# Fitting a nanobody to a Bosea DUF6968 protein

A valine, on a strand just before a short alanine loop, lay at the heart of our site on the DUF6968 domain-containing protein from Bosea. The binder was a nanobody. Every structure and outcome I describe came from computational prediction, and none was measured.

The target: MIIIQRSLTYKVAAASVEIPITVHLPQHGKHDWSCAYDIAWPDGTRHGFGYGIDSTQALLLALHAIGTDIYTSDYHQSGQLYWERPGQGYGFPVPRTIRDLLIGEDARLFG

The starting nanobody: DVQLVESGGGLVQAGGSLGLSCAASGTITDRTILGWYRQAPGKQREMVATSLSANQNDYADSAKGRFTISRDNAKNTVYLQMNSLKPEDTAVYYCNYIRLLRGPKYDEYWGQGTQVTVSS

Folding the sequences together gives this model.
């Protein structure tokens, strides 16, 4: 069950390709909670998880994992990826160890 | 190397319709972005319609509601149906083919263009 959706824009020449990001309802597993997410990159969908001791932590860590995947991607490094406006970040937090990668509004809000 | 051949251009009266086609020498897949662009004399080339995938299309504001892009992957062909044509639509129309590669990389190819002239 999808609970969060956001589409990034990736420019390919003059075309604008949407990159859907989806987050699924956290689920209680055998030992912990998991929160699945997908980033539908043009060259293949990335499937990831956040894990936590409860649903809140699993969700929070999934959002941090999404931020990490975006900022460490070749798509971000290309300079052609944006949410709403170029250079303003993507609206996802990142772990402390990579806060220095944040740009624009992301740096102000999560830095 | 991908070659693109546009056809279907010509002279048409305002209010009329015209169908363009573009045959590609390369395979059209879900990783292929196809487009129609146009350039009027003295103006910059502009996007008219883009087929991002089999189920996702994008249109310039000037084309919405009048033009329809479609693709036939089995025939390696992309189409532009143009209805309710206006003199402002007069331009050379170009087929564009983008093959997505790994990550942010892509190949881009253009056709030679086909003239569309809309008389008032």
């Amino acid at each position: 069950m999808i609970i969060i959706q956001r589409s990034l824009t990736y420019k390919v020449a003059a075309a604008s390709v949407e990159i859907p990001i989806t987050v699924h309802l956290p689920q209680h597993g055998k030992h912990d909670w998991s929160c699945a997410y997908d980033i539908a990159w043009p060259d293949g969908t990335r499937h990831g998880f956040g894990y936590g001791i409860d649903s809140t932590q699993a969700l929070l860590l999934a959002l941090h994992a999404i931020g990490t995947d975006i900022y460490t991607s070749d798509y971000h490094q290309s300079g052609q990826l944006y949410w709403e406006r170029p250079g303003q970040g993507y609206g996802f937090p990142v772990p402390r160890t990579i806060r220095d990668l944040l740009i624009g509004e992301d740096a102000r809000l999560f830095g | 190397d991908v070659q693109l051949v546009e056809s279907g251009g010509g002279l048409v009266q305002a209010g009329g319709s015209l169908g363009l086609s573009c045959a590609a020498s390369g395979t059209i897949t879900d990783r292929t972005i196809l487009g129609w662009y146009r350039q009027a004399p003295g103006k910059q080339r502009e996007m008219v319609a883009t087929s991002l995938s089999a189920n996702q299309n994008d249109y310039a504001d000037s084309a919405k509601g009048r033009f329809t892009i479609s693709r036939d992957n089995a025939k390696n062909t992309v189409y532009l149906q143009m209805n309710s044509l206006k003199p402002e639509d007069t331009a050379v129309y170009y087929c564009n083919y983008i093959r997505l590669l790994r990550g942010p990389k892509y190949d881009e190819y253009w056709g030679q263009g086909t003239q569309v002239t809309v008389s008032s």

Numbering is sequential along each chain, without an antibody scheme. At the start, binder Ile33, Ile98, Leu100 and Tyr106 gathered around that valine, target Val12. Each mutant was made from, and compared with, the best nanobody so far, which I call the baseline.

## Leucine 52 to phenylalanine, proline 104 to asparagine

In CDR2, Leu52 grazed target Ala15, Ser16 and Val17. In CDR3, Pro104 rested against target Tyr10, Asp74 and Ser78, its backbone hydrogen-bonded to Tyr10. The pair of edits was a predicted loss for binding. No reliable pose emerged, so neither edit could be singled out.

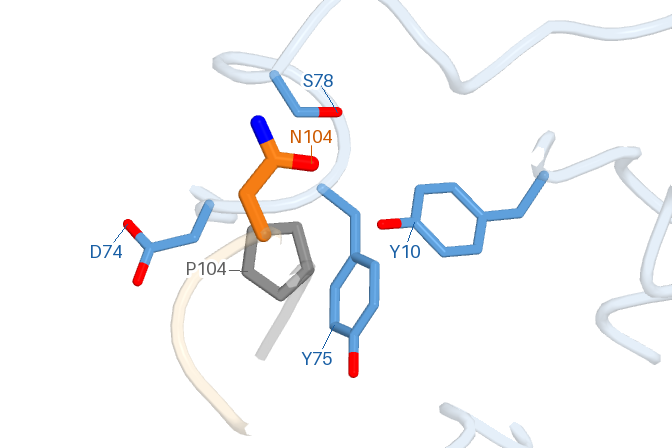
Proline 104 to asparagine, overlaid on the earlier pose, with the old side chain gray, the new orange, and target Tyr10, Asp74, Tyr75 and Ser78 blue. Throughout, dashed lines are the polar contacts of just the one model drawn; a bond that most other predictions lack is treated as absent in the text.

## Leucine 52 to proline

Here the loosely engaged Leu52 changed alone. What proline did to predicted binding was improve it, and this became the baseline. Pro52 settled against target Ser16 and Val17, and binder Gln56 gained a hydrogen bond to the Ser16 backbone, although CDR3 lost some packing. The rigid ring may have shaped CDR2 to suit this strand.

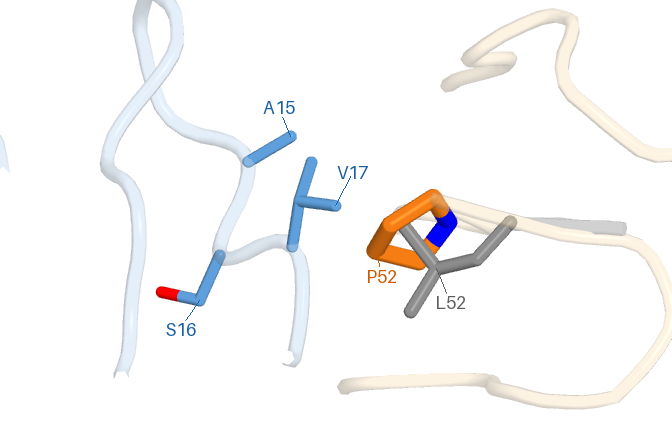
Leucine 52 to proline, beside target Ala15, Ser16 and Val17.

## Isoleucine 33 to valine, glutamine 56 to lysine

Ile33, in CDR1, touched target Val12 and Val17, while Gln56, in CDR2, hydrogen-bonded to the target backbone at Ser16 and Glu18. Carrying both edits, the modelled complex appeared more stable, and both were kept. Lys56 held on to Ser16 and formed a salt bridge with Glu18, which plausibly outweighed the packing given up by the smaller Val33.

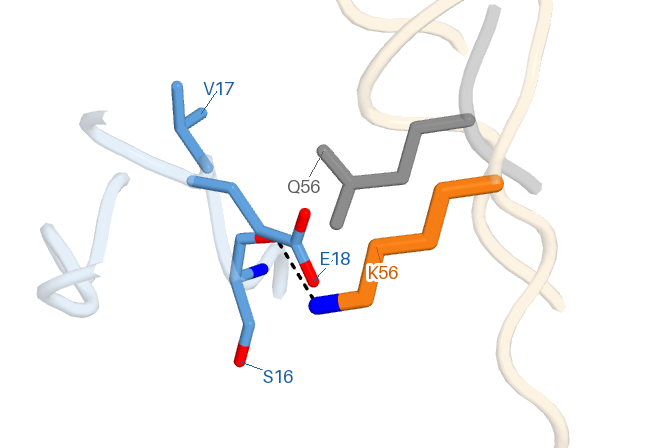
Glutamine 56 to lysine, with target Ser16, Val17 and Glu18.

## Threonine 50 to phenylalanine, proline 52 to serine

In CDR2, Thr50 lay against target Ala15, and Pro52 against Ser16 and Val17. Now, when it came to this mutant, predicted binding got worse. Phe50 reached Ala15 and Ser16, but Ser52 only skimmed the strand, and binder Lys56 lost its hydrogen bond. Added bulk or lost rigidity could have been responsible.

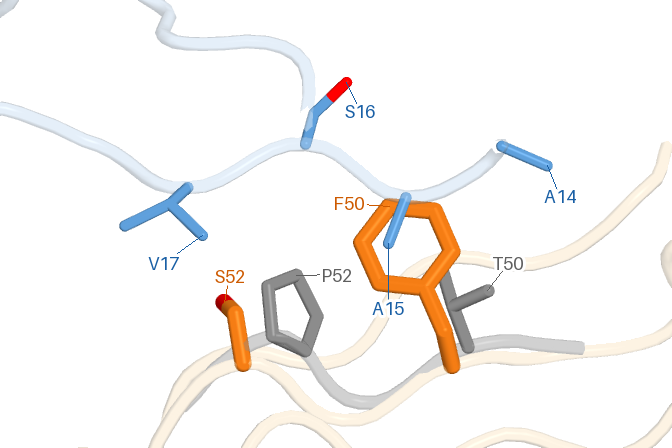
Threonine 50 to phenylalanine and proline 52 to serine, along target Ala14 through Val17.

## Isoleucine 98 to leucine, glycine 103 to histidine

In CDR3, Ile98 touched target Val12, and the Gly103 backbone hydrogen-bonded to target Asp43 and Tyr75. Together the edits were a large predicted loss for binding. The mutant could not be placed reliably, perhaps because histidine disfavored a backbone shape that glycine allowed.

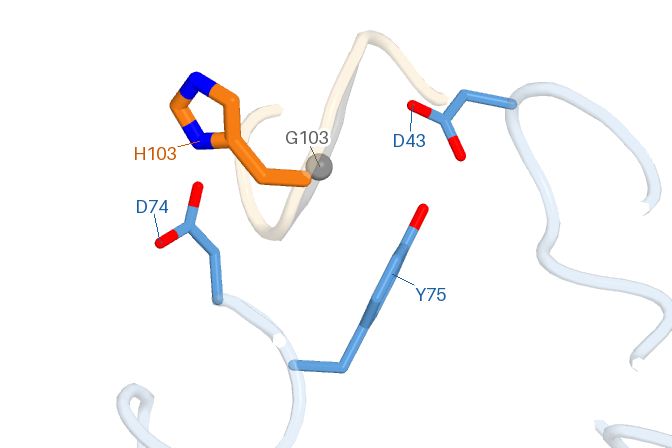
Glycine 103 to histidine, near target Asp43, Asp74 and Tyr75.

## Isoleucine 98 to leucine

Next Ile98, on target Val12, changed by itself. What leucine did to computed binding was reduce it. It still touched Val12, so the contacts offered no explanation. The drop was smaller than before, suggesting that histidine had added harm of its own.

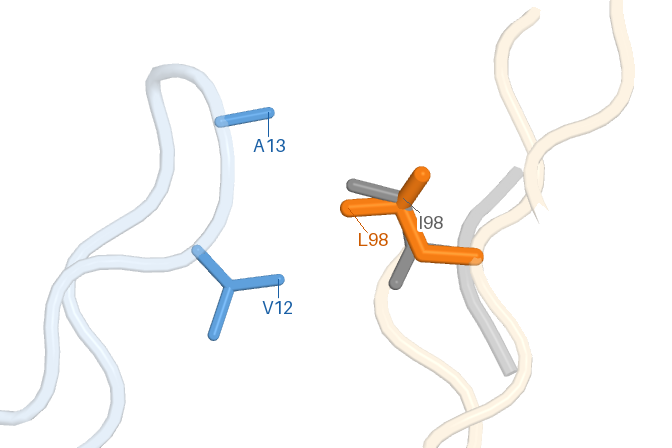
Isoleucine 98 to leucine, beside target Val12 and Ala13.

## Aspartate 58 to glutamate, leucine 101 to glycine, arginine 102 to lysine

Asp58, in CDR2, scarcely reached target Ser16. In CDR3, Leu101 brushed target Asp43 and Tyr75, and Arg102 brushed Asp43. With these edits, the predicted complex appeared more stable, giving a new baseline. Glu58 lay against Ser16 and hydrogen-bonded to both its backbone and side chain, while Gly101 and Lys102 stayed peripheral. Glutamate's extra reach probably helped, though it was never tested alone.

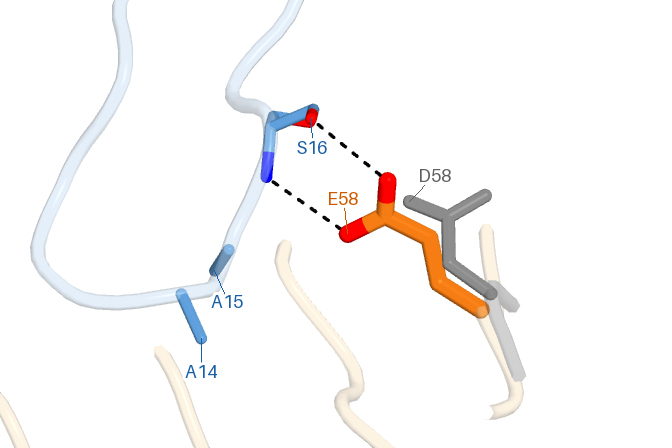
Aspartate 58 to glutamate, with target Ala14, Ala15 and Ser16.

## Glycine 101 to glutamate

Gly101 only grazed target Asp43. When it came to glutamate here, predicted binding got worse. Glu101 made glancing contact with target Asp43 and Tyr75. Losing glycine's flexibility may have cost more than such contact repaid.

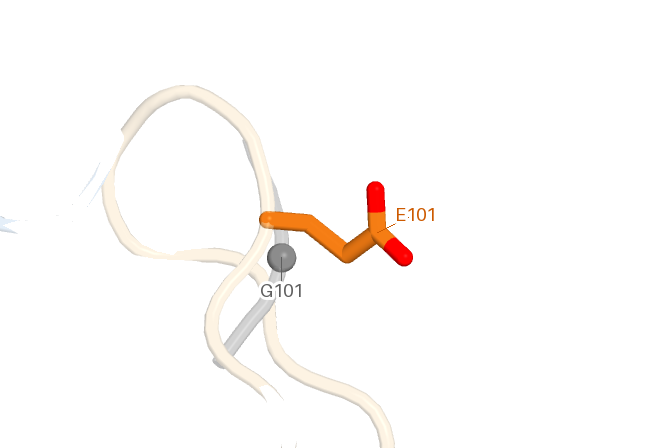
Glycine 101 to glutamate, with no target residue close enough to draw.

## Leucine 100 to asparagine

Leu100, in CDR3, leaned on target Val12. Asparagine was a large loss for predicted binding, and no dependable pose remained. A polar amide was presumably a poor partner for valine's hydrocarbon surface.

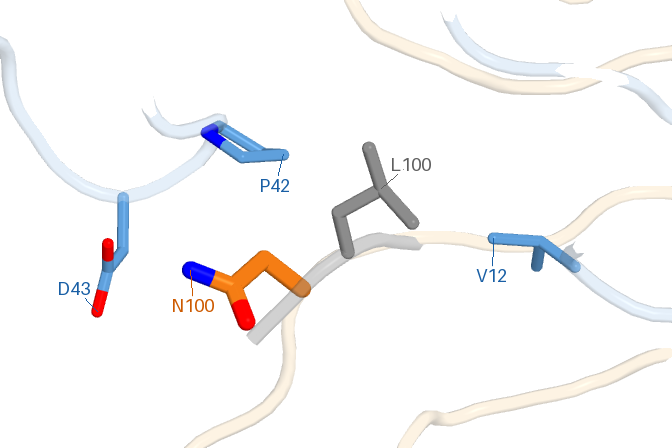
Leucine 100 to asparagine, overlaid on the earlier pose near target Val12, Pro42 and Asp43.

## Arginine 31 to lysine, valine 33 to alanine

In CDR1, Arg31 lay against target Asp43, and Val33 skimmed target Ala15 and Val17. What this mutant did to expected binding was reduce it sharply. Its pose was uncertain, so contacts could not tell us why.

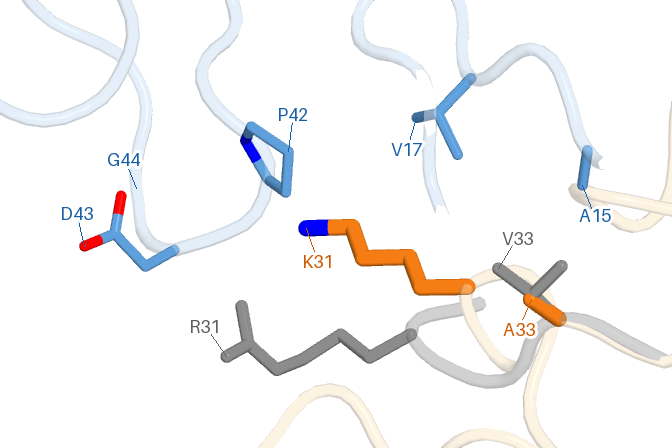
Arginine 31 to lysine and valine 33 to alanine, overlaid on the earlier pose near target Ala15, Val17 and Asp43.

## Glycine 101 to glutamine

Gly101, at the fringe of target Asp43, now received a neutral side chain. Carrying glutamine, the modelled complex appeared less stable. Gln101 hardly touched Asp43 or Tyr75, and binder Pro104 lost its packing against target Tyr10. Charge alone therefore seemed unlikely to explain the glutamate result.

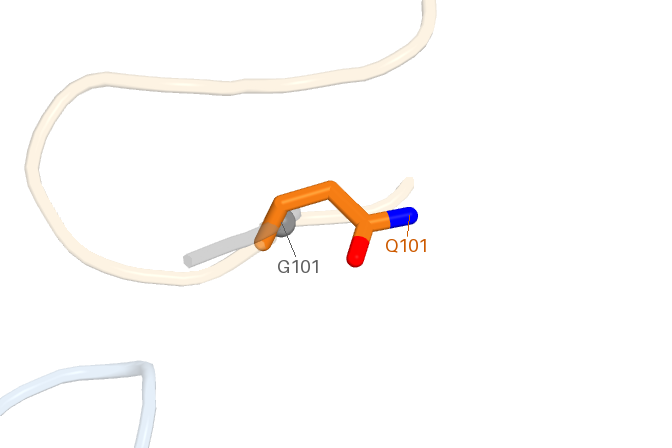
Glycine 101 to glutamine, with no target residue near enough to show.

## Tyrosine 106 to leucine

Tyr106, in CDR3, sat against target Val12. Now, with leucine there, predicted binding got much worse. Leu106 still met Val12, but binder Gly103 lost its hydrogen bond to target Tyr75. The aromatic ring may have braced the loop.

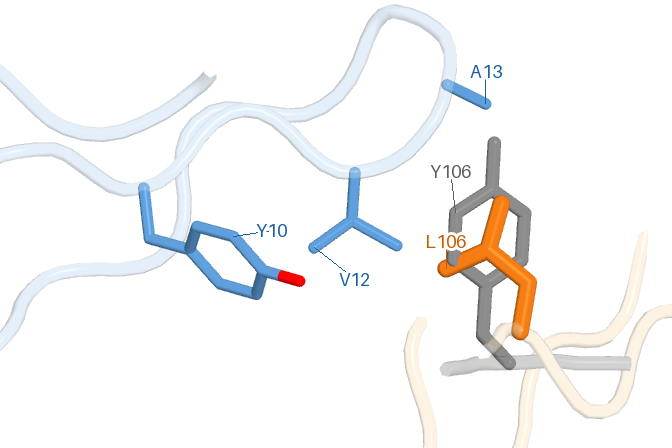
Tyrosine 106 to leucine, beside target Tyr10, Val12 and Ala13.

## Glycine 103 to serine

Gly103 held target Asp43 and Tyr75 through its backbone. Serine was a computed loss for binding. Both hydrogen bonds disappeared, leaving faint contact with target Asp74 and Tyr75. Even a small side chain apparently disturbed this close approach.

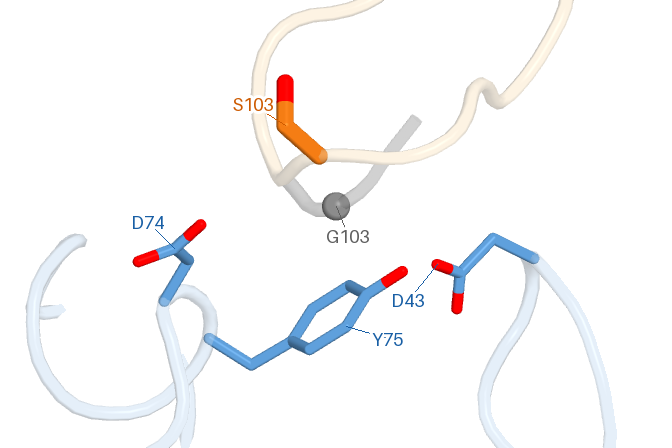
Glycine 103 to serine, near target Asp43, Asp74 and Tyr75.

## Threonine 50 to asparagine, glycine 101 to arginine

Thr50 touched target Ala15, and Gly101 grazed target Asp43. What these edits did to predicted binding was weaken it. Asn50 added a hydrogen bond to the target's Ala14 backbone, while Arg101 merely brushed Asp43 and Tyr75. That fitted a preference for glycine at 101, though Asn50 may have shared the blame.

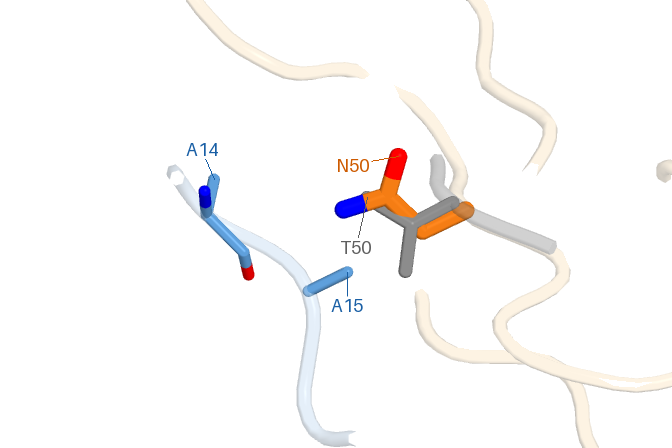
Threonine 50 to asparagine, beside target Ala14 and Ala15.

## Proline 52 to phenylalanine

Pro52 by now nestled against target Ala15, Ser16 and Val17. Carrying phenylalanine, the computed complex appeared far less stable, with no trustworthy pose. The edit probably removed a useful backbone restraint while crowding the strand.

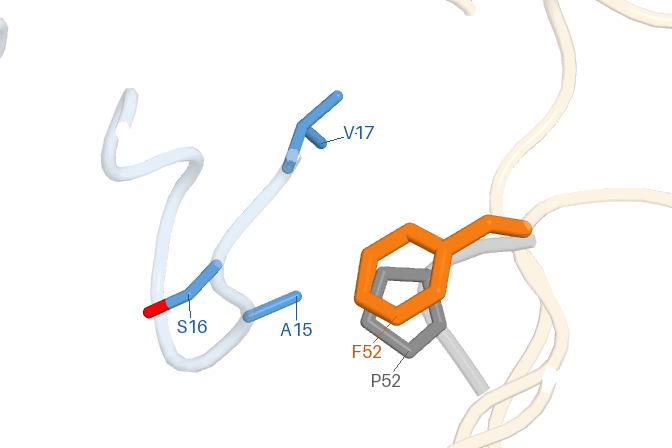
Proline 52 to phenylalanine, with target Ala15, Ser16 and Val17.

## Glutamate 58 to glutamine, proline 104 to arginine

Glu58 hydrogen-bonded to target Ser16, and Pro104 sat among target Tyr10, Asp74 and Ser78. When it came to this pair, predicted binding got much worse. Gln58 lost the bond to the serine side chain, and Arg104 kept its backbone bond but packed only against Ser78. Either loss could have mattered.

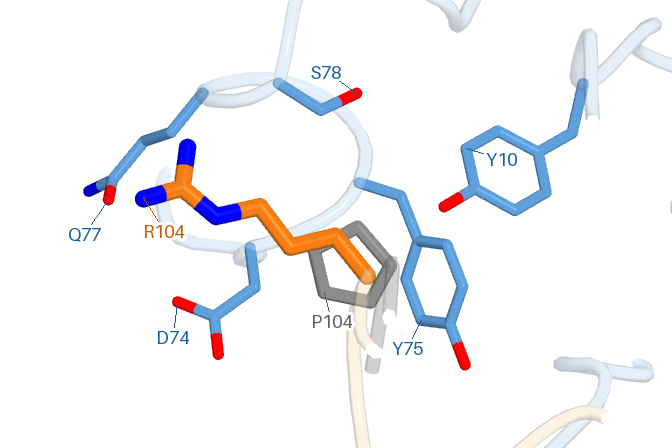
Proline 104 to arginine, among target Tyr10, Asp74, Tyr75 and Ser78.

## Arginine 31 to glutamine, glutamate 58 to methionine

Arg31 met target Asp43, while Glu58 held target Ser16. These edits were a large predicted loss for binding, and the pose was unresolved. Methionine presumably could not replace glutamate's hydrogen bonds, but its effect was not isolated.

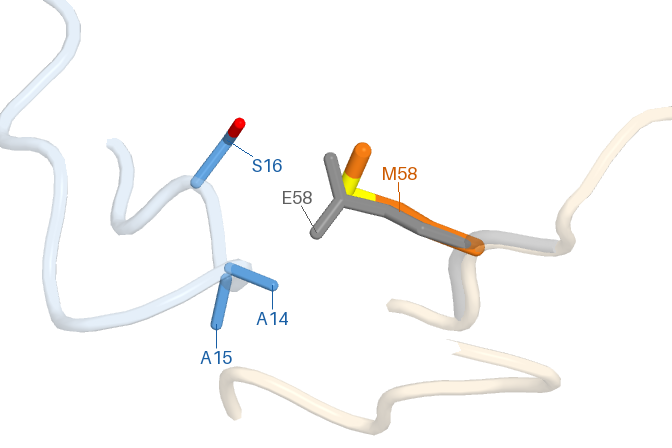
Glutamate 58 to methionine, overlaid on the earlier pose near target Ala14, Ala15 and Ser16.

## Arginine 31 to lysine, lysine 105 to threonine

Arg31 rested on target Asp43, and Lys105, in CDR3, skimmed target Tyr10. What this mutant did to predicted binding was improve it, and it became the baseline. Lys31 and Thr105 only grazed target Pro42 and Tyr10, respectively, but binder Pro104 gained packing against target Tyr75, suggesting an indirect benefit. In hindsight, alanine 33 looked the likelier culprit in the earlier Lys31 mutant.

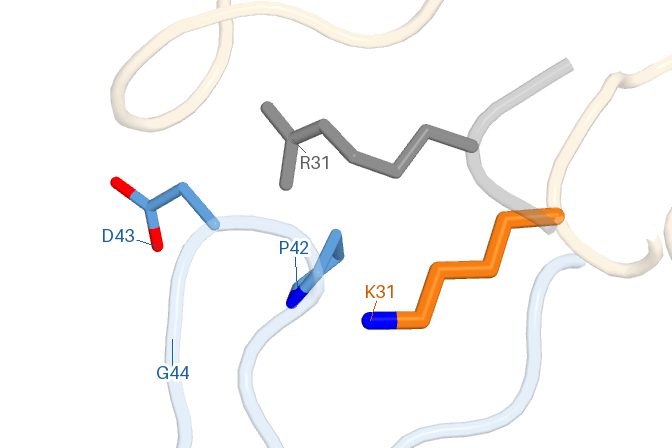
Arginine 31 to lysine, near target Pro42, Asp43 and Gly44.

## Leucine 100 to valine, glycine 103 to asparagine

Leu100 touched target Val12 and Pro42, and Gly103 bonded to target Asp43 and Tyr75. Carrying both edits, the modelled complex appeared far less stable. Val100 kept its contacts and added target Tyr10, but Asn103 traded its backbone bonds for packing against target Asp74, and binder Pro104 let go of Tyr10 and Tyr75. Losing glycine seemed the likelier cause.

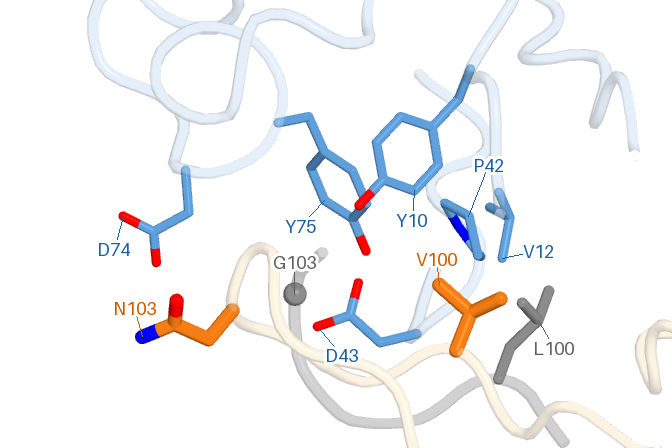
Leucine 100 to valine and glycine 103 to asparagine, with target Tyr10, Val12, Pro42, Asp43, Asp74 and Tyr75.

## The accumulated edits and what this target wanted

The best design carried Lys31, Val33, Pro52, Lys56, Glu58, Gly101, Lys102 and Thr105. It was predicted to bind far better than the start, with a confidently modelled interface.

Its sequence: DVQLVESGGGLVQAGGSLGLSCAASGTITDKTVLGWYRQAPGKQREMVATSPSANKNEYADSAKGRFTISRDNAKNTVYLQMNSLKPEDTAVYYCNYIRLGKGPTYDEYWGQGTQVTVSS

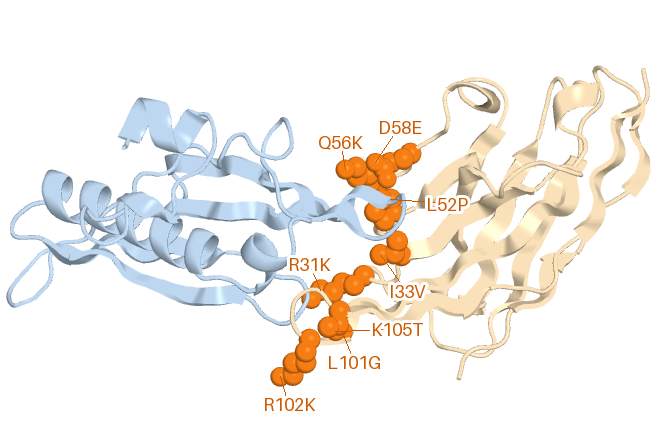
The final complex, target pale blue and binder pale orange, with side chains that differ from the start as orange spheres.

So what did the predictions favor? Around target Val12, they favored hydrophobic side chains of particular shapes: binder Ile98, Leu100 and aromatic Tyr106. Along target Ala14 to Glu18, binder Tyr37, Met47 and Thr50 supplied packing, and the preference was for rigid Pro52, a glutamate at 58 reaching Ser16, and a lysine at 56 pairing with Glu18. Near target Tyr10, Asp43 and Tyr75, they favored binder Gly103 and Pro104, which offered backbone hydrogen bonds and a compact ring.

They argued against side chains at binder positions 101 and 103, phenylalanine at 52, and a polar residue at 100. Even leucine, at 98 or 106, lowered predicted binding while still touching the target's valine.